A surface that mixes exposed hydrophobic side chains with hydroxyls, amides and backbone groups poses a double problem: a binder must cover the greasy parts while replacing the water it strips from the polar ones. Such a surface was the site here, on an N-acetylmuramoyl-L-alanine amidase family protein from Eubacterium pyruvativorans. All structures and binding outcomes below were predicted by computer, and none was measured in an assay.

Target: MAHKVAINCGHGTMTNGVWDSGCTYKGDTEAEMMLPITKACVVYLRKHGIKVLSDADHGNNRNMVADVTWANSARAELYVSVHCDYDKAPSGTLPLYTSANGRRLAAAMNRRVLRIRGTKTRGVCKRTDLYELNATLCPACIFEVGSIKADNALMKKKAKKIGVQMAKGIIDYLKK

Starting binder, a four-helix miniprotein of 64 residues: MTRKELEDELKRLLREPKKKHFGSDYDPESLKEFLKSEELQRYLRQATIEELEKVVEHFKKLLE

Each mutant was compared with the baseline, the best design up to that point.

## I49D

The I49D mutant, modelled with the target, was seemingly a weaker binder. Neither side chain at this helix 4 position made steady contact with the target, so the interface offered no explanation. A charge in place of a hydrophobic group may have unsettled the binder's own fold.

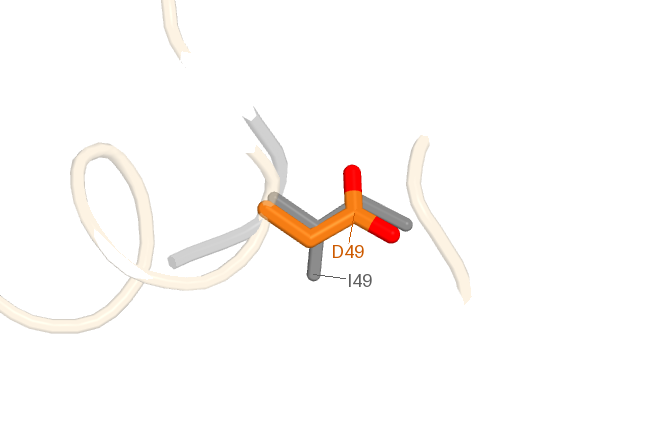
I49D, with no target residue near enough to draw; close-ups show the old side chain in gray, the new in orange and target residues in blue. The close-ups each come from a single predicted structure, whose polar contacts are dashed; only those that persist from model to model count as bonds in the text.

## E33K

Introducing E33K brought no real shift in predicted binding, and the baseline stood. Glutamate and lysine alike lay against the target's Thr128 from helix 2. That neighbor is uncharged, which probably made the charge reversal tolerable.

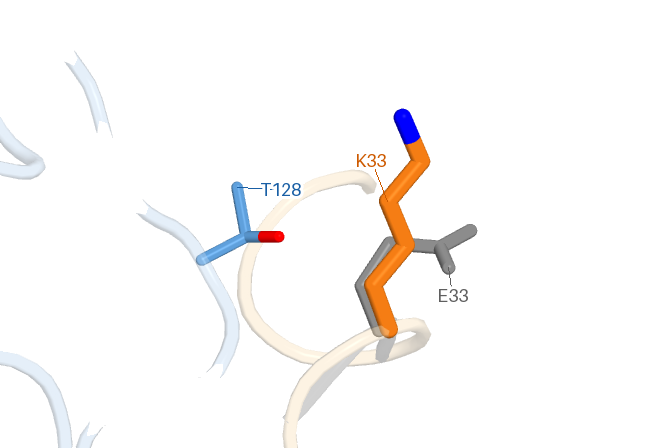
E33K beside the target's Thr128.

## F22M

The F22M mutant was predicted to bind more strongly, and it became the baseline. In helix 1, Phe22 had rested on the target's Ser99, Leu137 and Cys138. Methionine kept the latter two, while the binder's Glu39 gained packing against the target's Tyr131. A flexible hydrophobic chain may have fitted this patch better than a rigid ring.

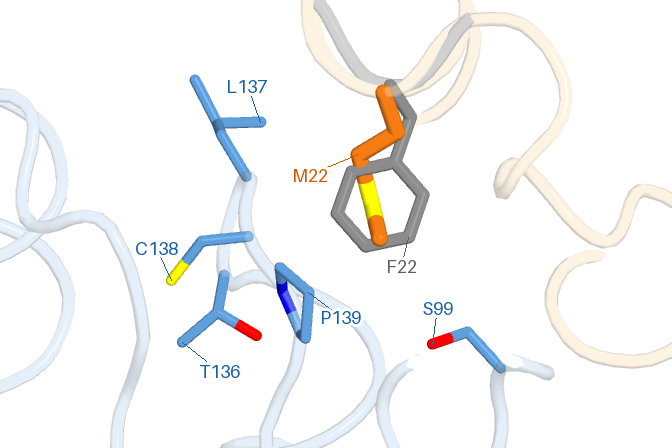
F22M with target residues Ser99, Leu137 and Cys138.

## D25W

With D25W introduced, predicted affinity fell sharply. From the loop after helix 1, Asp25 had hydrogen-bonded to the target's Ser99 and to the backbone of Ala100 and Asn101. Tryptophan is bulky and cannot accept such bonds as a carboxylate does, which may be why no reliable complex emerged.

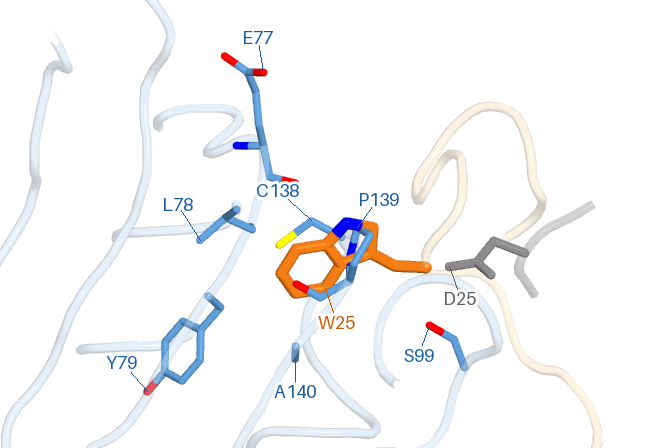
D25W laid onto the earlier pose, near target residues Ser99, Cys138 and Pro139.

## D25L+Y43M

The prediction for D25L+Y43M was a large loss, with no dependable binding position. Leucine is close to aspartate in shape but could make none of its hydrogen bonds. The second change removed the helix 3 ring that had lain on the target's Val65, so neither could be blamed alone.

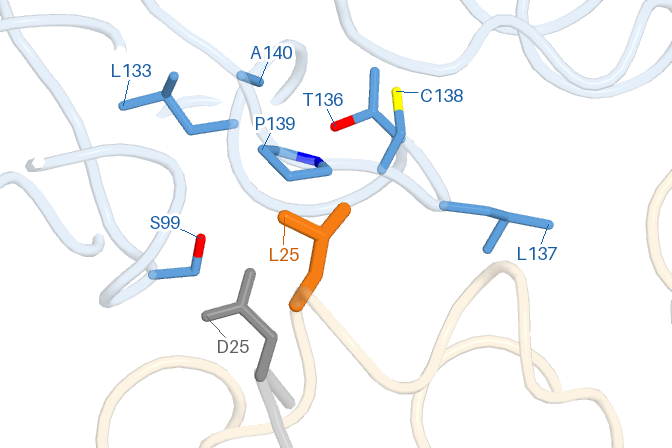
D25L laid onto the earlier pose, near target residues Ser99, Leu137 and Cys138.

## D25E

Modelled with the target, the D25E mutant appeared to bind more weakly. Glutamate still hydrogen-bonded to the target's Ser99 and the Asn101 backbone, but the bond to Ala100 vanished, as did packing between the binder's Pro17 and the target's Leu137. With the charge unchanged, one extra methylene seemed enough to spoil the geometry.

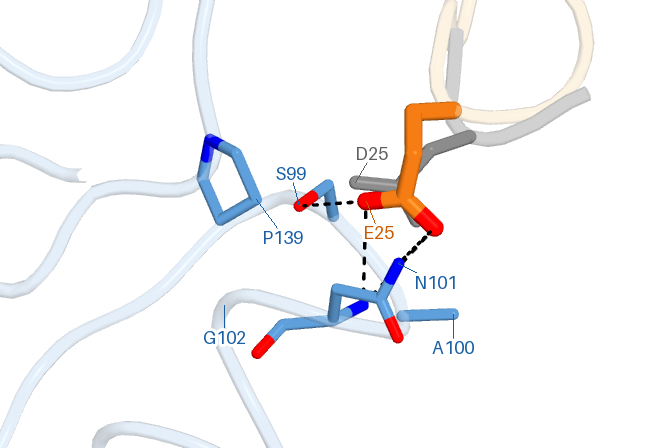
D25E with target residues Ser99, Ala100 and Asn101.

## V55Q

Introducing V55Q gave an improvement in predicted binding, and the change was carried forward. Val55, in helix 4, had only grazed the target's Val65 and Tyr131. The longer, polar glutamine reached a hydrogen bond with the target's Thr69, a likely source of the gain. Meanwhile the binder's Ser30 switched its hydrogen bond from the target's Asn134 to Lys126.

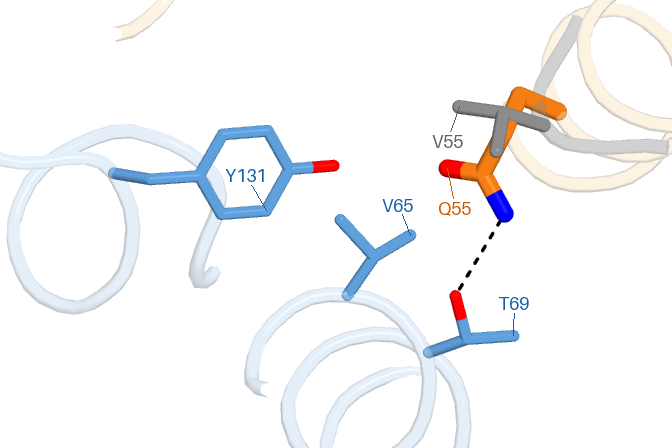
V55Q with target residues Val65, Thr69 and Tyr131.

## S30D

The S30D mutant was expected to bind about as strongly as the baseline and was not kept. In helix 2, aspartate turned the serine's hydrogen bond with the target's Lys126 into a salt bridge and added packing on Thr98. However, the binder's Asp27 lost its own bridge to that lysine. One ion pair had apparently been traded for another.

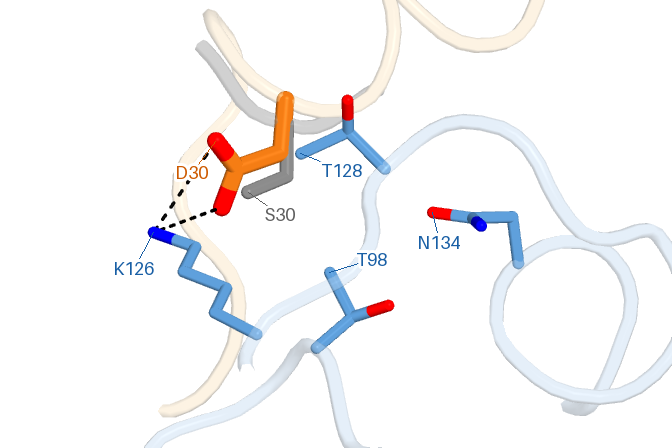
S30D with target residues Thr98, Lys126 and Thr128.

## F59I

With F59I introduced, computed affinity dropped. Phe59, in helix 4, had only brushed the target's Asn72, Ala135 and Leu137, and isoleucine made no lasting contact. Other interactions disappeared too, including the hydrogen bond from the binder's His58 to Asn72 and the packing of its Leu14 on Ala135. The ring may have helped hold other binder residues in position.

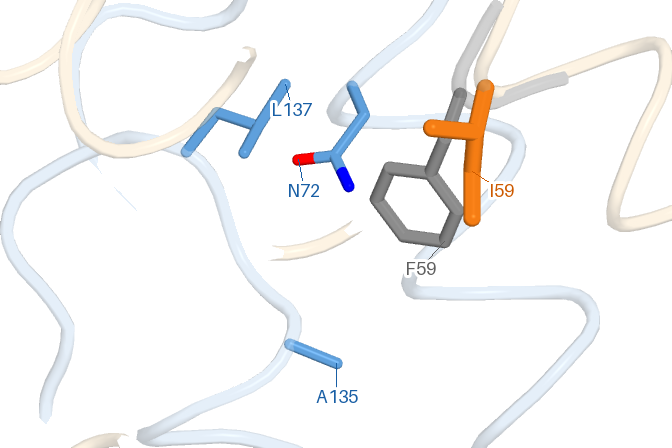
F59I with target residues Asn72, Ala135 and Leu137.

## E39V

For E39V, the prediction was a loss of binding. From helix 3, Glu39 had packed against the target's Met64, Leu130 and Tyr131 and hydrogen-bonded to the Tyr131 backbone. Valine merely skimmed Asp129 and Tyr131. Although these neighbors were largely hydrophobic, valine evidently lacked the reach and polar tip to serve them.

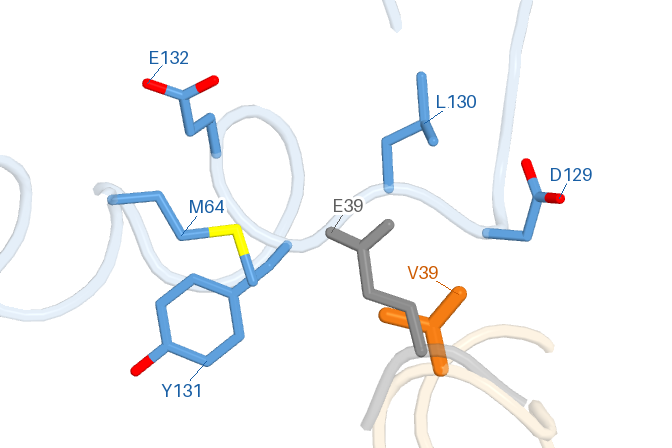
E39V with target residues Met64, Asp129, Leu130 and Tyr131.

## R3H+L62M

The R3H+L62M mutant, modelled in the complex, was seemingly a stronger binder and became the baseline. Position 3, in helix 1, had no steady target contact before or after. In helix 4, Met62 kept leucine's packing on the target's Asn72 and Leu137 and extended it to Arg75. Elsewhere, the binder's His58 gained a hydrogen bond to the target's Ser73 and its Leu40 settled against Tyr131. Methionine's longer reach was a plausible cause, but neither change was tested alone.

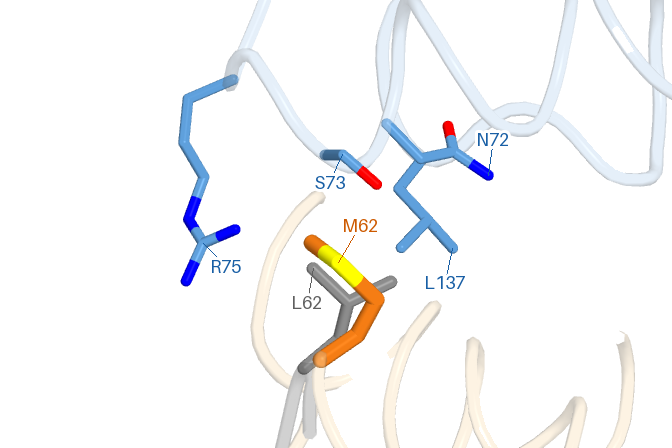
L62M with target residues Asn72, Ser73, Arg75 and Leu137.

## D25E+F34Y

Introducing D25E+F34Y produced a steep decline in predicted binding, and the binder sat differently on the target. Glu25 left the Ser99 region for the target's His11 and Met64, close to the like charges of Asp20 and Glu132. In helix 2, Phe34 had covered the target's Asp129, Leu130, Tyr131 and Asn134 and made a backbone hydrogen bond with Thr128; tyrosine lay on Val65 and Ala66 instead. D25E alone had preserved the pose on an earlier baseline, so the added hydroxyl may have contributed to the move.

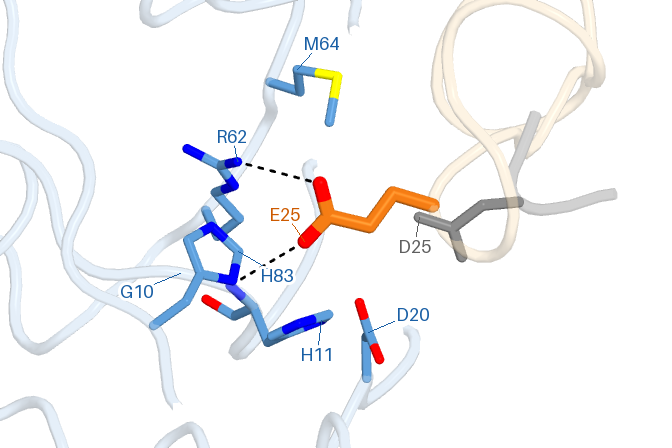
D25E, with the old binder laid onto the new pose, near target residues His11, Asp20 and Met64.

## D25Y

The D25Y mutant was predicted to bind far less strongly. The binder again adopted another pose, with Tyr25 against the target's His11 and Met64. A phenol apparently could not replace the compact carboxylate that had bonded to Ser99 and the adjoining backbone.

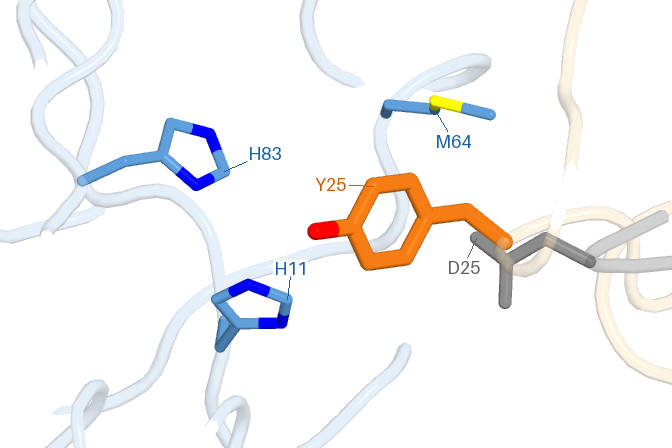
D25Y, with the old binder laid onto the new pose, near target residues His11, Met64 and His83.

## D25Q+F59L

With D25Q+F59L introduced, predicted affinity plunged and no trustworthy pose was found. Glutamine lengthened and neutralized the hydrogen-bonding side chain at position 25, while leucine removed a ring that by now packed on the target's Leu137. Both positions had already proved sensitive, and their effects could not be separated.

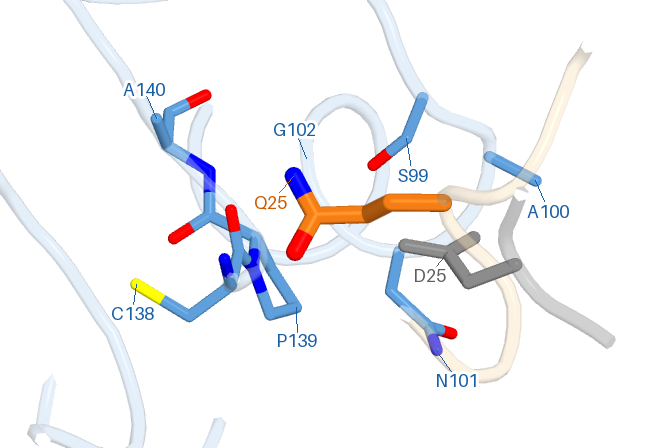
D25Q laid onto the earlier pose, near target residues Ser99, Ala100 and Asn101.

## L40K+E51G

The predicted result of L40K+E51G was a large loss, and the binder could not be placed with confidence. Lysine put a charge in helix 3 where Leu40 had packed on the target's Tyr131. Glu51 had only grazed the target's Thr15, but glycine favors helices poorly and might have loosened helix 4. Either change could have done the damage.

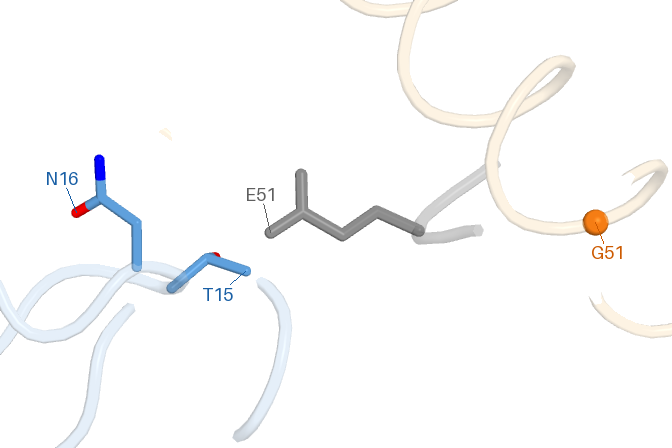
E51G laid onto the earlier pose, near target residues Thr15 and Asn16.

## E51D

The modelled E51D mutant was seemingly no different as a binder, and the baseline stayed. Aspartate gave up the faint contact with the target's Thr15, and the binder's Leu40 lost its packing on Tyr131. Neither contact appeared essential.

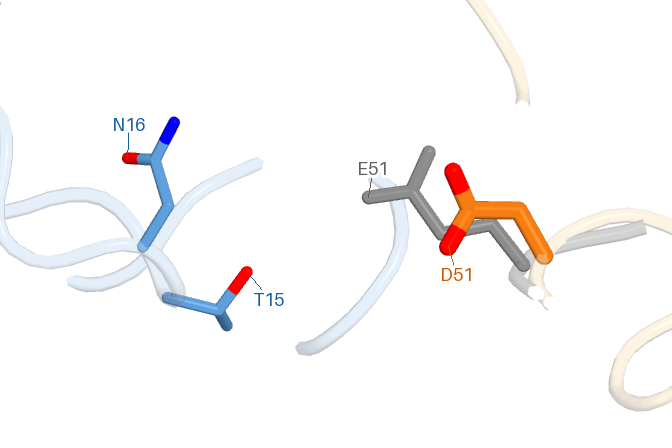
E51D with target residues Thr15 and Asn16.

## What the target wanted

The best design carried R3H+F22M+V55Q+L62M. It was predicted to bind far better than the starting binder, with a confidently modelled interface.

Final binder: MTHKELEDELKRLLREPKKKHMGSDYDPESLKEFLKSEELQRYLRQATIEELEKQVEHFKKMLE

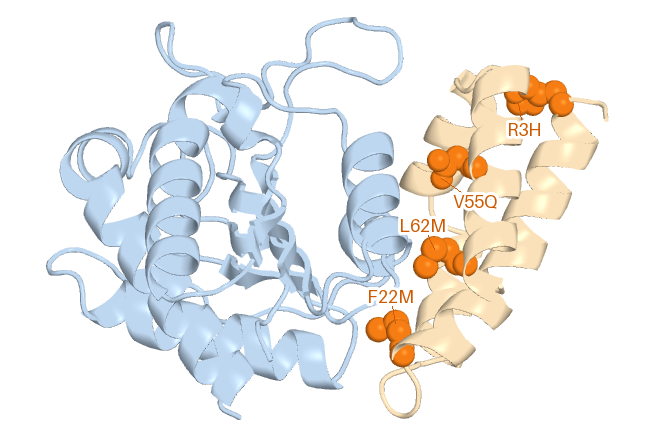
The final complex, with the target in pale blue, the binder in pale orange and the changed side chains as orange spheres.

The predictions favored, above all, a short carboxylate at binder position 25, facing the target's Ser99, Ala100 and Asn101. Every mutant that replaced it fared worse, even with glutamate. At the target's 128–134 stretch, the best design retained Phe34 as a hydrophobic cover and Glu39 for reach and a backbone hydrogen bond. Around the target's Leu137, the predictions favored flexible Met22, aromatic Phe59 and, less certainly, Met62. Along helix 4, polar Gln55 and His58 supplied hydrogen bonds to the target's Thr69, Asn72 and Ser73.

Binder positions 30, 33 and 51 tolerated the polar changes tried, and a second acid near the target's Lys126 brought no net benefit. The predictions argued against bulk or extra length at position 25, small branched side chains at 39 and 59, and aspartate at 49, even though that position lay off the interface. Tyr34, Lys40 and Gly51 remained suspect, having appeared only in poorly faring pairs.